The starting design was a 68-residue minibinder that laid its second and third helices against a largely helical surface of its target, a nuclear transport factor 2 family protein from Sandaracinus amylolyticus.

Target sequence: MADSSNRWSAAGGISIGMHTNDPRRALVTEAFARAAEGDFERFFAMMSDDCRWTISGTSRFSRSFATKPVILEQLIAPLRSRIEGAMRIAASRVIADGELVVVEARGDNVTKKGARYDNQYCFVMRFEGERVAEITEYVDTALVDRVFG

Starting binder sequence: DSDSDSGSDSDKEWNKAWKEFKKVLKEMRKQKKKIKANGGDPAKNPKSIRKLAVLFILYAELASFLIS

A model of the two together, with the target as the first chain:
Amino acid sequence: MADSSNRWSAAGGISIGMHTNDPRRALVTEAFARAAEGDFERFFAMMSDDCRWTISGTSRFSRSFATKPVILEQLIAPLRSRIEGAMRIAASRVIADGELVVVEARGDNVTKKGARYDNQYCFVMRFEGERVAEITEYVDTALVDRVFG
Amino acid sequence: DSDSDSGSDSDKEWNKAWKEFKKVLKEMRKQKKKIKANGGDPAKNPKSIRKLAVLFILYAELASFLIS
């Protein structure tokens, strides 16, 4: 699936309004390359100050967080505090379409209590200009509750 | 890698930064409320604006540390 995963049509993934060179795709790809090594600085920097981050589903962490400082205080930092060392999330696919960038990703983490936490993610990131204004996160909520419940 | 080793120094430093980050956010909200209560004009609230400028620098440094 590697070659065909980004080109589902006979046209090889090239169509009106779809570009593999989209600068937003490149920005998000670089941010996740850094996040795979535990460096979330570029990820955080591309979020707007009024960004809203929603974790979909019914897990203990599933709700909306706004703004960027609140997201760090109430979502990112609490999760990071439960992970041994830096939190690592690696993208496997990044798809840009208009204002949206969609990321499929997998975590590579161990909690401070010794449990593996290798969730699978789909992030739908909506840009307003050069900044991400909205992130919707789809995740294995059963794993969240089993590891953190 | 072990909880005792990592938890001794680096976790204490990280948790200290997190506590400070929460205090900085609280103070930023307080200063923004003061500006709003005094007509919302930044030019009429120079003390709160100066405090917010310092707090923003602290916020940025703490945020960078917390996510690294």

Along the binder's second helix, Asp11 formed a salt bridge with target Lys112, while Trp14, Trp18, Phe21, Lys22 and Leu25 covered the target from Pro69 to Ser81. On the third, Tyr59 met target Pro69, Ala63 met target Phe44, and Ile67 made a backbone hydrogen bond with target Phe40.

All structures and changes in binding described here were computed, not measured. Each variant was built on the working design, the best so far, and its swaps were kept only if it ranked higher.

## Variant 1: K22A and L66H

For the K22A and L66H variant, predicted affinity declined sharply. Binder Lys22 had rested against target Glu73, and Leu66 had grazed target Leu72 and Arg80. The variant could not be placed reliably, and either the shortened lysine or the polar histidine could have been responsible.

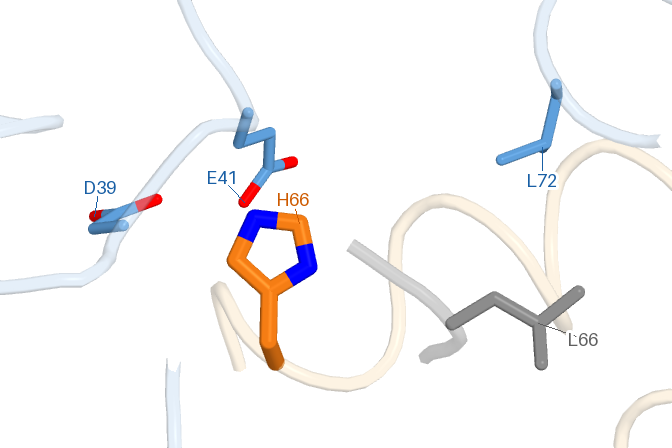
L66H overlaid on the earlier pose near target Asp39, Glu41 and Leu72, with the old side chain gray, the new one orange and target residues blue. Each close-up shows one of several predicted models, with close polar atoms joined by dashes; some don't hold up in repeat predictions, and the text doesn't count them.

## Variant 2: D11N and L66F

The computed change in binding for D11N with L66F was a large decrease. Asparagine lacks the charge that paired binder Asp11 with target Lys112, and phenylalanine added bulk at position 66. No dependable model of the complex emerged.

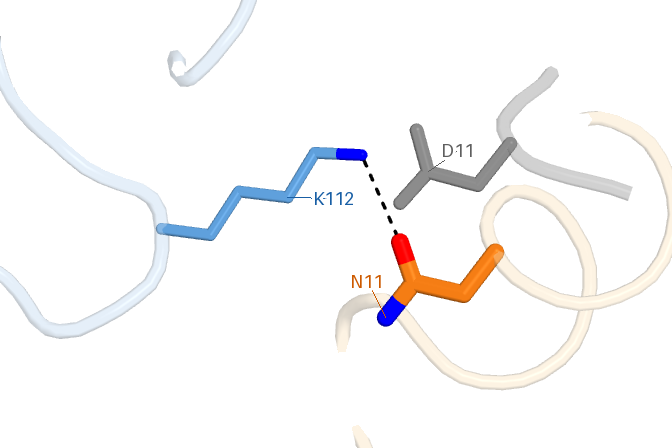
D11N beside target Lys112.

## Variant 3: K22Y and L25F

With K22Y and L25F, predicted binding came out far weaker than for the working design. Both original residues had touched target Glu73, and Leu25 also met target Pro69. Two aromatic rings may have crowded this patch, although the pose was too uncertain to show it.

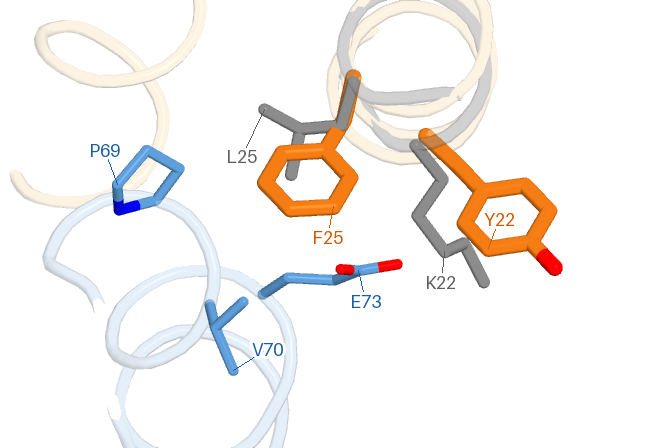
L25F and K22Y overlaid on the earlier pose near target Pro69, Val70 and Glu73.

## Variant 4: D1W and I67F

D1W with I67F looked about even in the prediction. Binder Trp1 only brushed target Glu84. Phe67 kept the backbone bond to target Phe40 and the contacts with Phe44 and Leu72, but traded packing against Phe40 and Glu41 for Ile76 and Ala77. The ring apparently fitted without net benefit, and neither swap was kept.

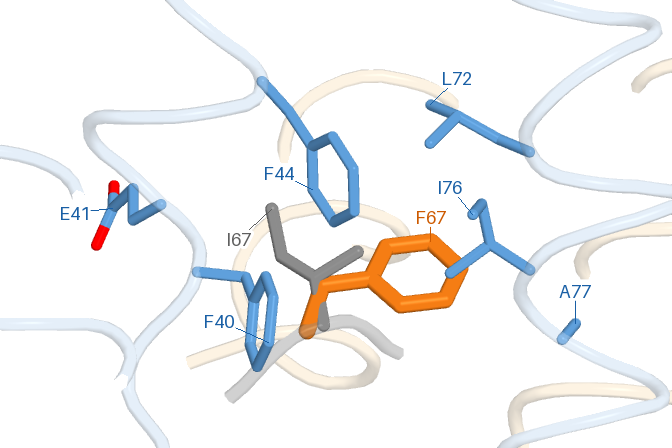
I67F among target Phe40, Glu41, Phe44, Leu72, Ile76 and Ala77.

## Variant 5: F21A and L66Y

For F21A with L66Y, predicted affinity fell steeply. Alanine removed the binder ring that had covered target Leu72 and Glu73, while tyrosine enlarged position 66. The binder's placement became unreliable, and the two effects could not be separated.

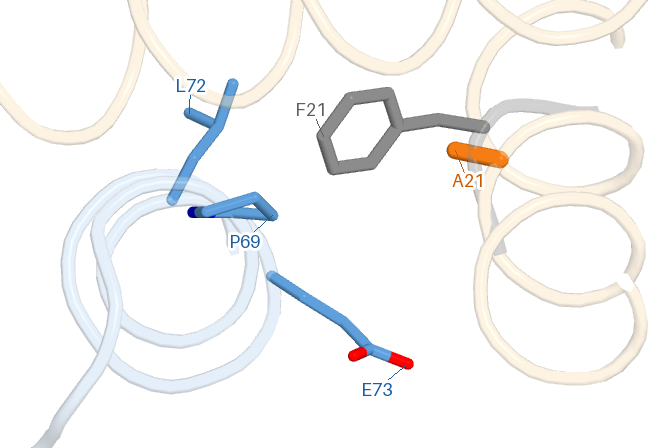
F21A overlaid on the earlier pose near target Pro69, Leu72 and Glu73.

## Variant 6: D1E and D3E

D1E and D3E produced essentially no change in computed binding, and were dropped. Both swaps kept the negative charge, and neither binder position held a lasting target contact before or after.

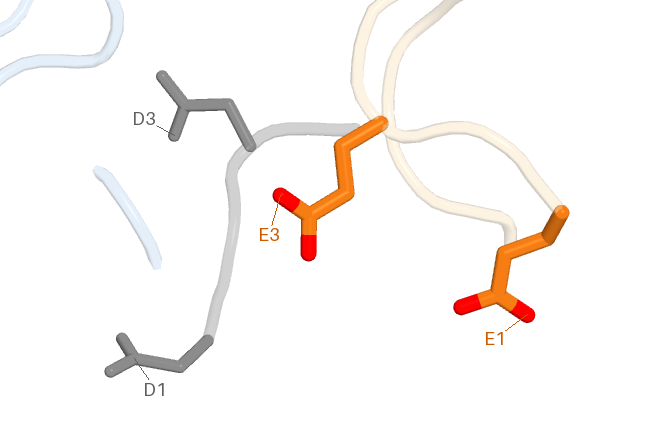
D1E and D3E, with the old binder overlaid on the new pose and no target residue near enough to draw.

## Variant 7: S2N and Y59R

With S2N and Y59R, predicted binding came out weaker. Binder Ser2 had no stable contact, but Tyr59 had lain against target Pro69. Aromatic rings stack well on proline, so the arginine was the likelier cause, though the resulting pose was doubtful.

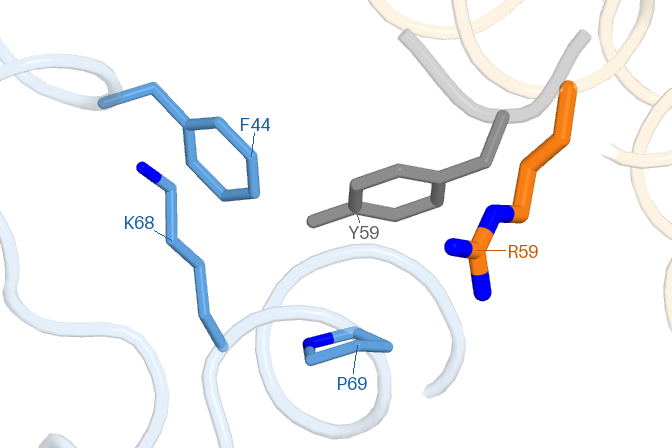
Y59R near target Phe44, Lys68 and Pro69.

## Variant 8: S64K and I67V

S64K with I67V looked like a large improvement in predicted binding. Binder Ser64 had scarcely reached target Glu41, whereas the longer, positive lysine lay along it and formed a salt bridge. Val67 retained isoleucine's backbone bond and its contacts with target Phe40, Glu41, Phe44 and Leu72. The new charge pair was a plausible explanation, but neither swap was tested alone. Both entered the working design.

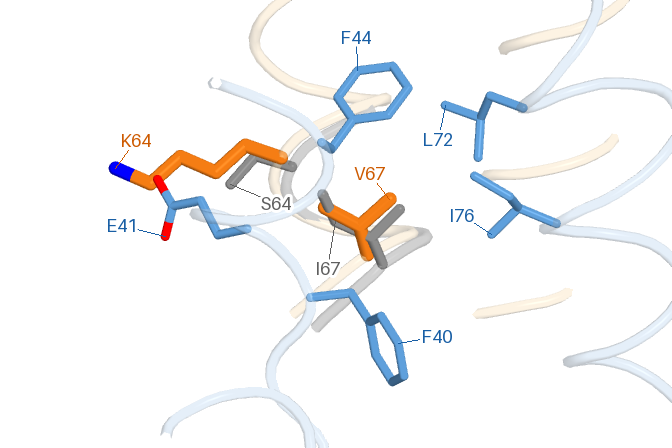
I67V and S64K with target Phe40, Glu41, Phe44, Leu72 and Ile76.

## Variant 9: W14Y and A63Y

For W14Y with A63Y, predicted affinity dropped heavily, and no trustworthy pose was found. Binder Trp14 had spanned target Ala77, Arg80 and Ser81, and tyrosine offers a smaller face. Ala63 already touched target Phe44, perhaps leaving no room for a ring.

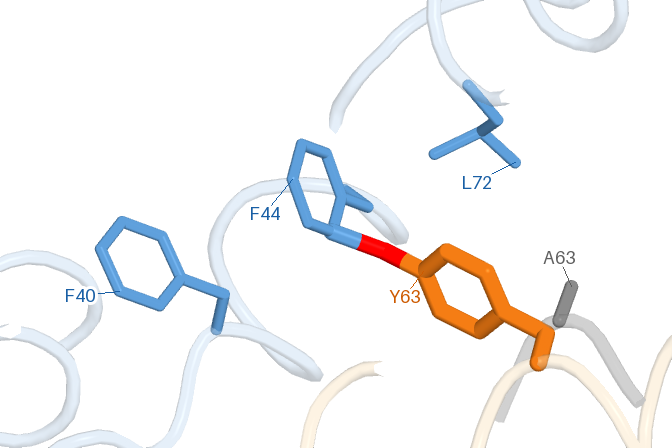
A63Y near target Phe40, Phe44 and Leu72.

## Variant 10: S6F and L66V

The computed change for S6F with L66V was a decrease in binding. Binder position 6 stayed clear of the target. Leu66 lay against target Leu72 in the working design, but the shorter valine met Ala77 instead. Binder Ser68 gained a backbone hydrogen bond to target Arg80, which apparently did not compensate.

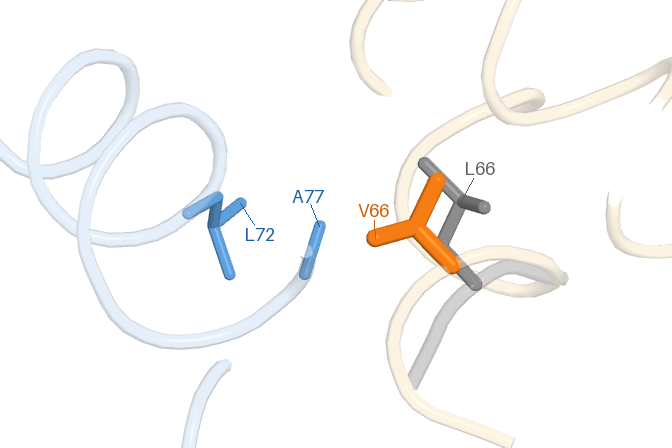
L66V with target Leu72 and Ala77.

## Variant 11: F21A and L66E

With F21A and L66E, predicted binding came out far weaker. Both binder positions had presented hydrophobic side chains to target Leu72. Shrinking one and charging the other probably undermined that patch, though the complex could not be modelled with confidence.

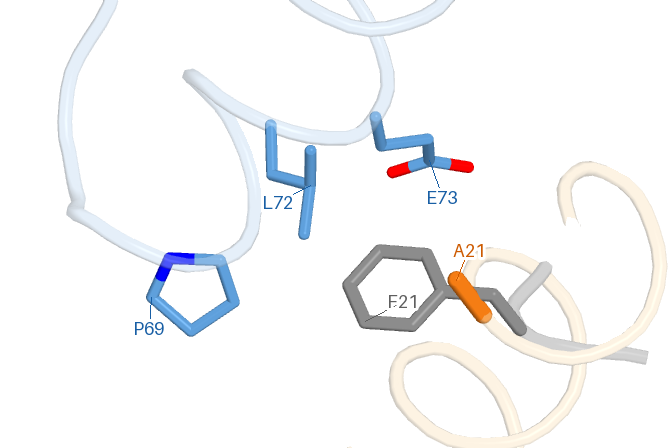
F21A overlaid on the earlier pose beside target Pro69, Leu72 and Glu73.

## Variant 12: A63M and L66F

A63M with L66F looked like a long step backward in the prediction. The swaps enlarged the binder side chains facing target Phe44 and Leu72, respectively. The pose became uncertain, consistent with too much bulk on the third helix.

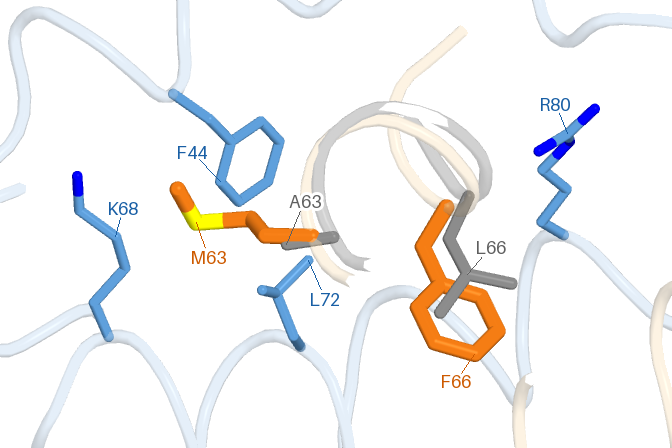
A63M and L66F near target Phe44, Lys68, Leu72 and Arg80.

## Variant 13: Y59D and L66F

For Y59D with L66F, predicted affinity declined greatly, with no clear placement. Aspartate could offer target Pro69 little of the nonpolar surface that binder Tyr59 had, but the ring introduced near target Leu72 was equally suspect.

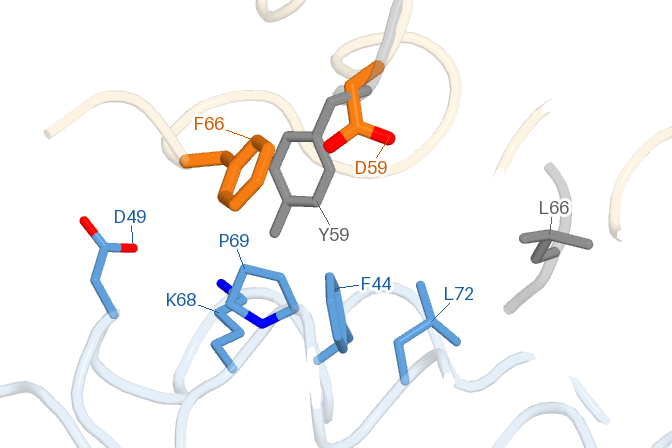
L66F and Y59D overlaid on the earlier pose near target Phe44, Lys68, Pro69 and Leu72.

## Variant 14: L66Y

The computed change for L66Y alone was a large decrease in binding. Replacing the binder leucine against target Leu72 was enough to leave the pose unresolved, suggesting that a rigid ring fitted poorly there. This swap could therefore account for variant 5 without any contribution from F21A.

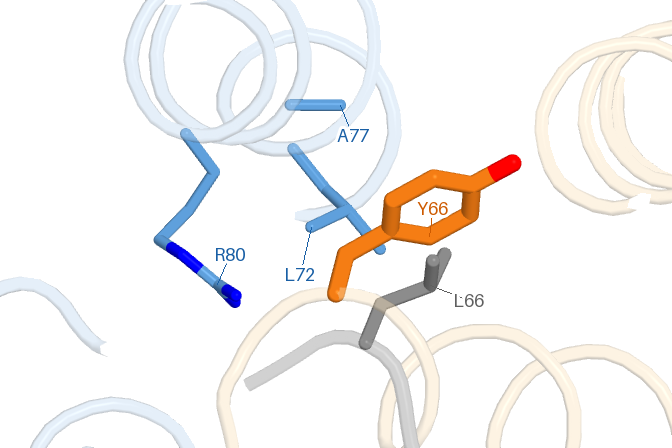
L66Y near target Leu72, Ala77 and Arg80.

## Variant 15: R29M and L66V

With R29M and L66V, predicted binding came out much weaker. Methionine lost binder Arg29's light touch on target Glu73, along with its complementary charge. Val66 reached both target Leu72 and Ala77, but binder Lys64 lost its salt bridge to target Glu41. Weakened charge pairing may have contributed.

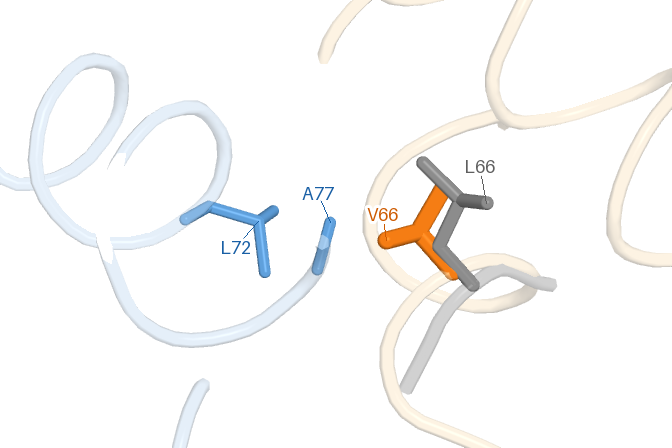
L66V beside target Leu72 and Ala77.

## Variant 16: L25V and K64L

L25V with K64L looked like a major setback for predicted binding. Binder Val25 lost target Pro69 and only skimmed Glu73. Leu64 still lay against target Glu41 but could not form a salt bridge. Either loss could have mattered.

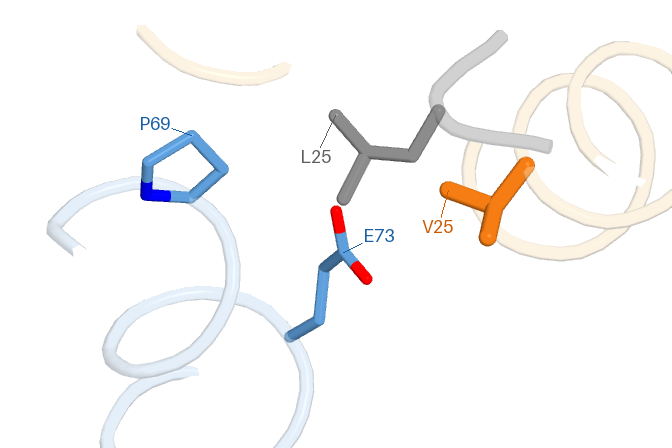
L25V with target Pro69 and Glu73.

## Variant 17: L66I and S68Q

For L66I with S68Q, predicted affinity declined. Binder Ile66 still met target Leu72, and Gln68 hydrogen-bonded to target Glu41, where serine had only brushed the stretch from Gly38 to Glu41. These contacts did not explain the decline.

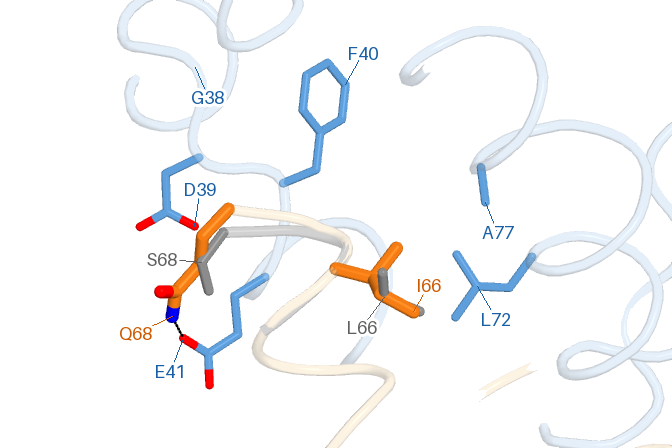
S68Q and L66I with target Gly38, Asp39, Phe40, Glu41, Leu72 and Ala77.

## Variant 18: F21L

The computed change for F21L was an increase in binding. Leucine kept both target partners, Leu72 and Glu73, while binder Val67 lost contact with Leu72. The smaller, more flexible side chain may have settled more easily, although the contacts revealed no clear cause. F21L joined the working design.

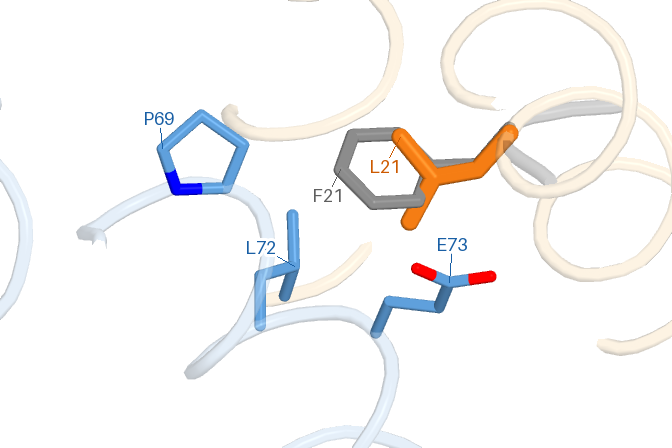
F21L with target Pro69, Leu72 and Glu73.

## Variant 19: G7L and W18F

With G7L and W18F, predicted binding came out stronger. Binder position 7 made no lasting contact either way. Phe18 kept target Ala77 and Pro78 and exchanged Ser81 for Glu73, which binder Leu21 released. The smaller ring may have seated better, but an indirect effect of Leu7 could not be excluded. Both swaps were kept.

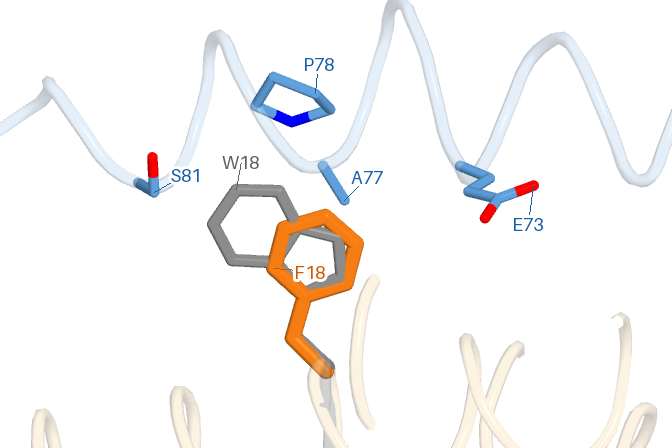
W18F with target Glu73, Ala77, Pro78 and Ser81.

## What the target favors

The best design carried G7L, W18F, F21L, S64K and I67V. Its interface was modelled confidently, and its predicted binding far exceeded that of the start.

Final binder sequence: DSDSDSLSDSDKEWNKAFKELKKVLKEMRKQKKKIKANGGDPAKNPKSIRKLAVLFILYAELAKFLVS

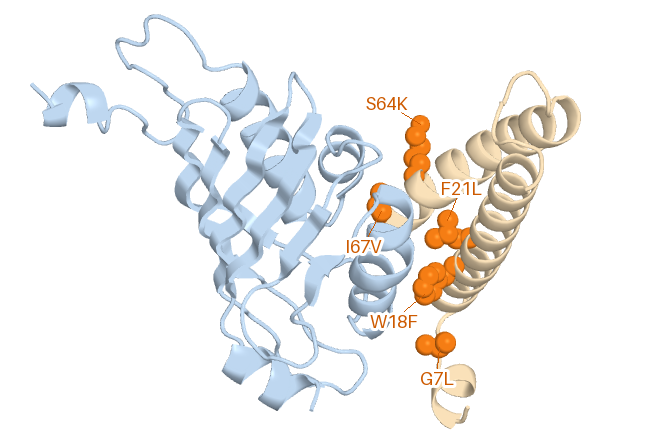
The final complex, with the target pale blue, the binder pale orange and side chains that differ from the start as orange spheres.

The predictions favored moderately sized hydrophobic side chains along the target helix running from Pro69 to Ser81: binder Phe18 at Ala77 and Pro78, Leu21 at Leu72, and Leu25 at Pro69. Larger rings remained at the ends, with binder Trp14 at target Arg80 and Ser81, and Tyr59 at target Pro69. Against target Phe44, the best design kept a small Ala63 and a compact Val67, whose backbone bonded to target Phe40.

Complementary charges completed the modelled interface, pairing binder Lys64 with target Glu41, Arg29 with target Glu73, and Asp11 with target Lys112, although Asp11 also lay near the like-charged target Glu84.

Above all, the predictions favored keeping leucine at binder position 66, since every variant that replaced it ranked lower. They also argued against enlarging Ala63, putting a charge at position 59, cutting position 21 to alanine, resizing Leu25 or neutralizing the salt bridges, though each of those warnings rested on paired swaps.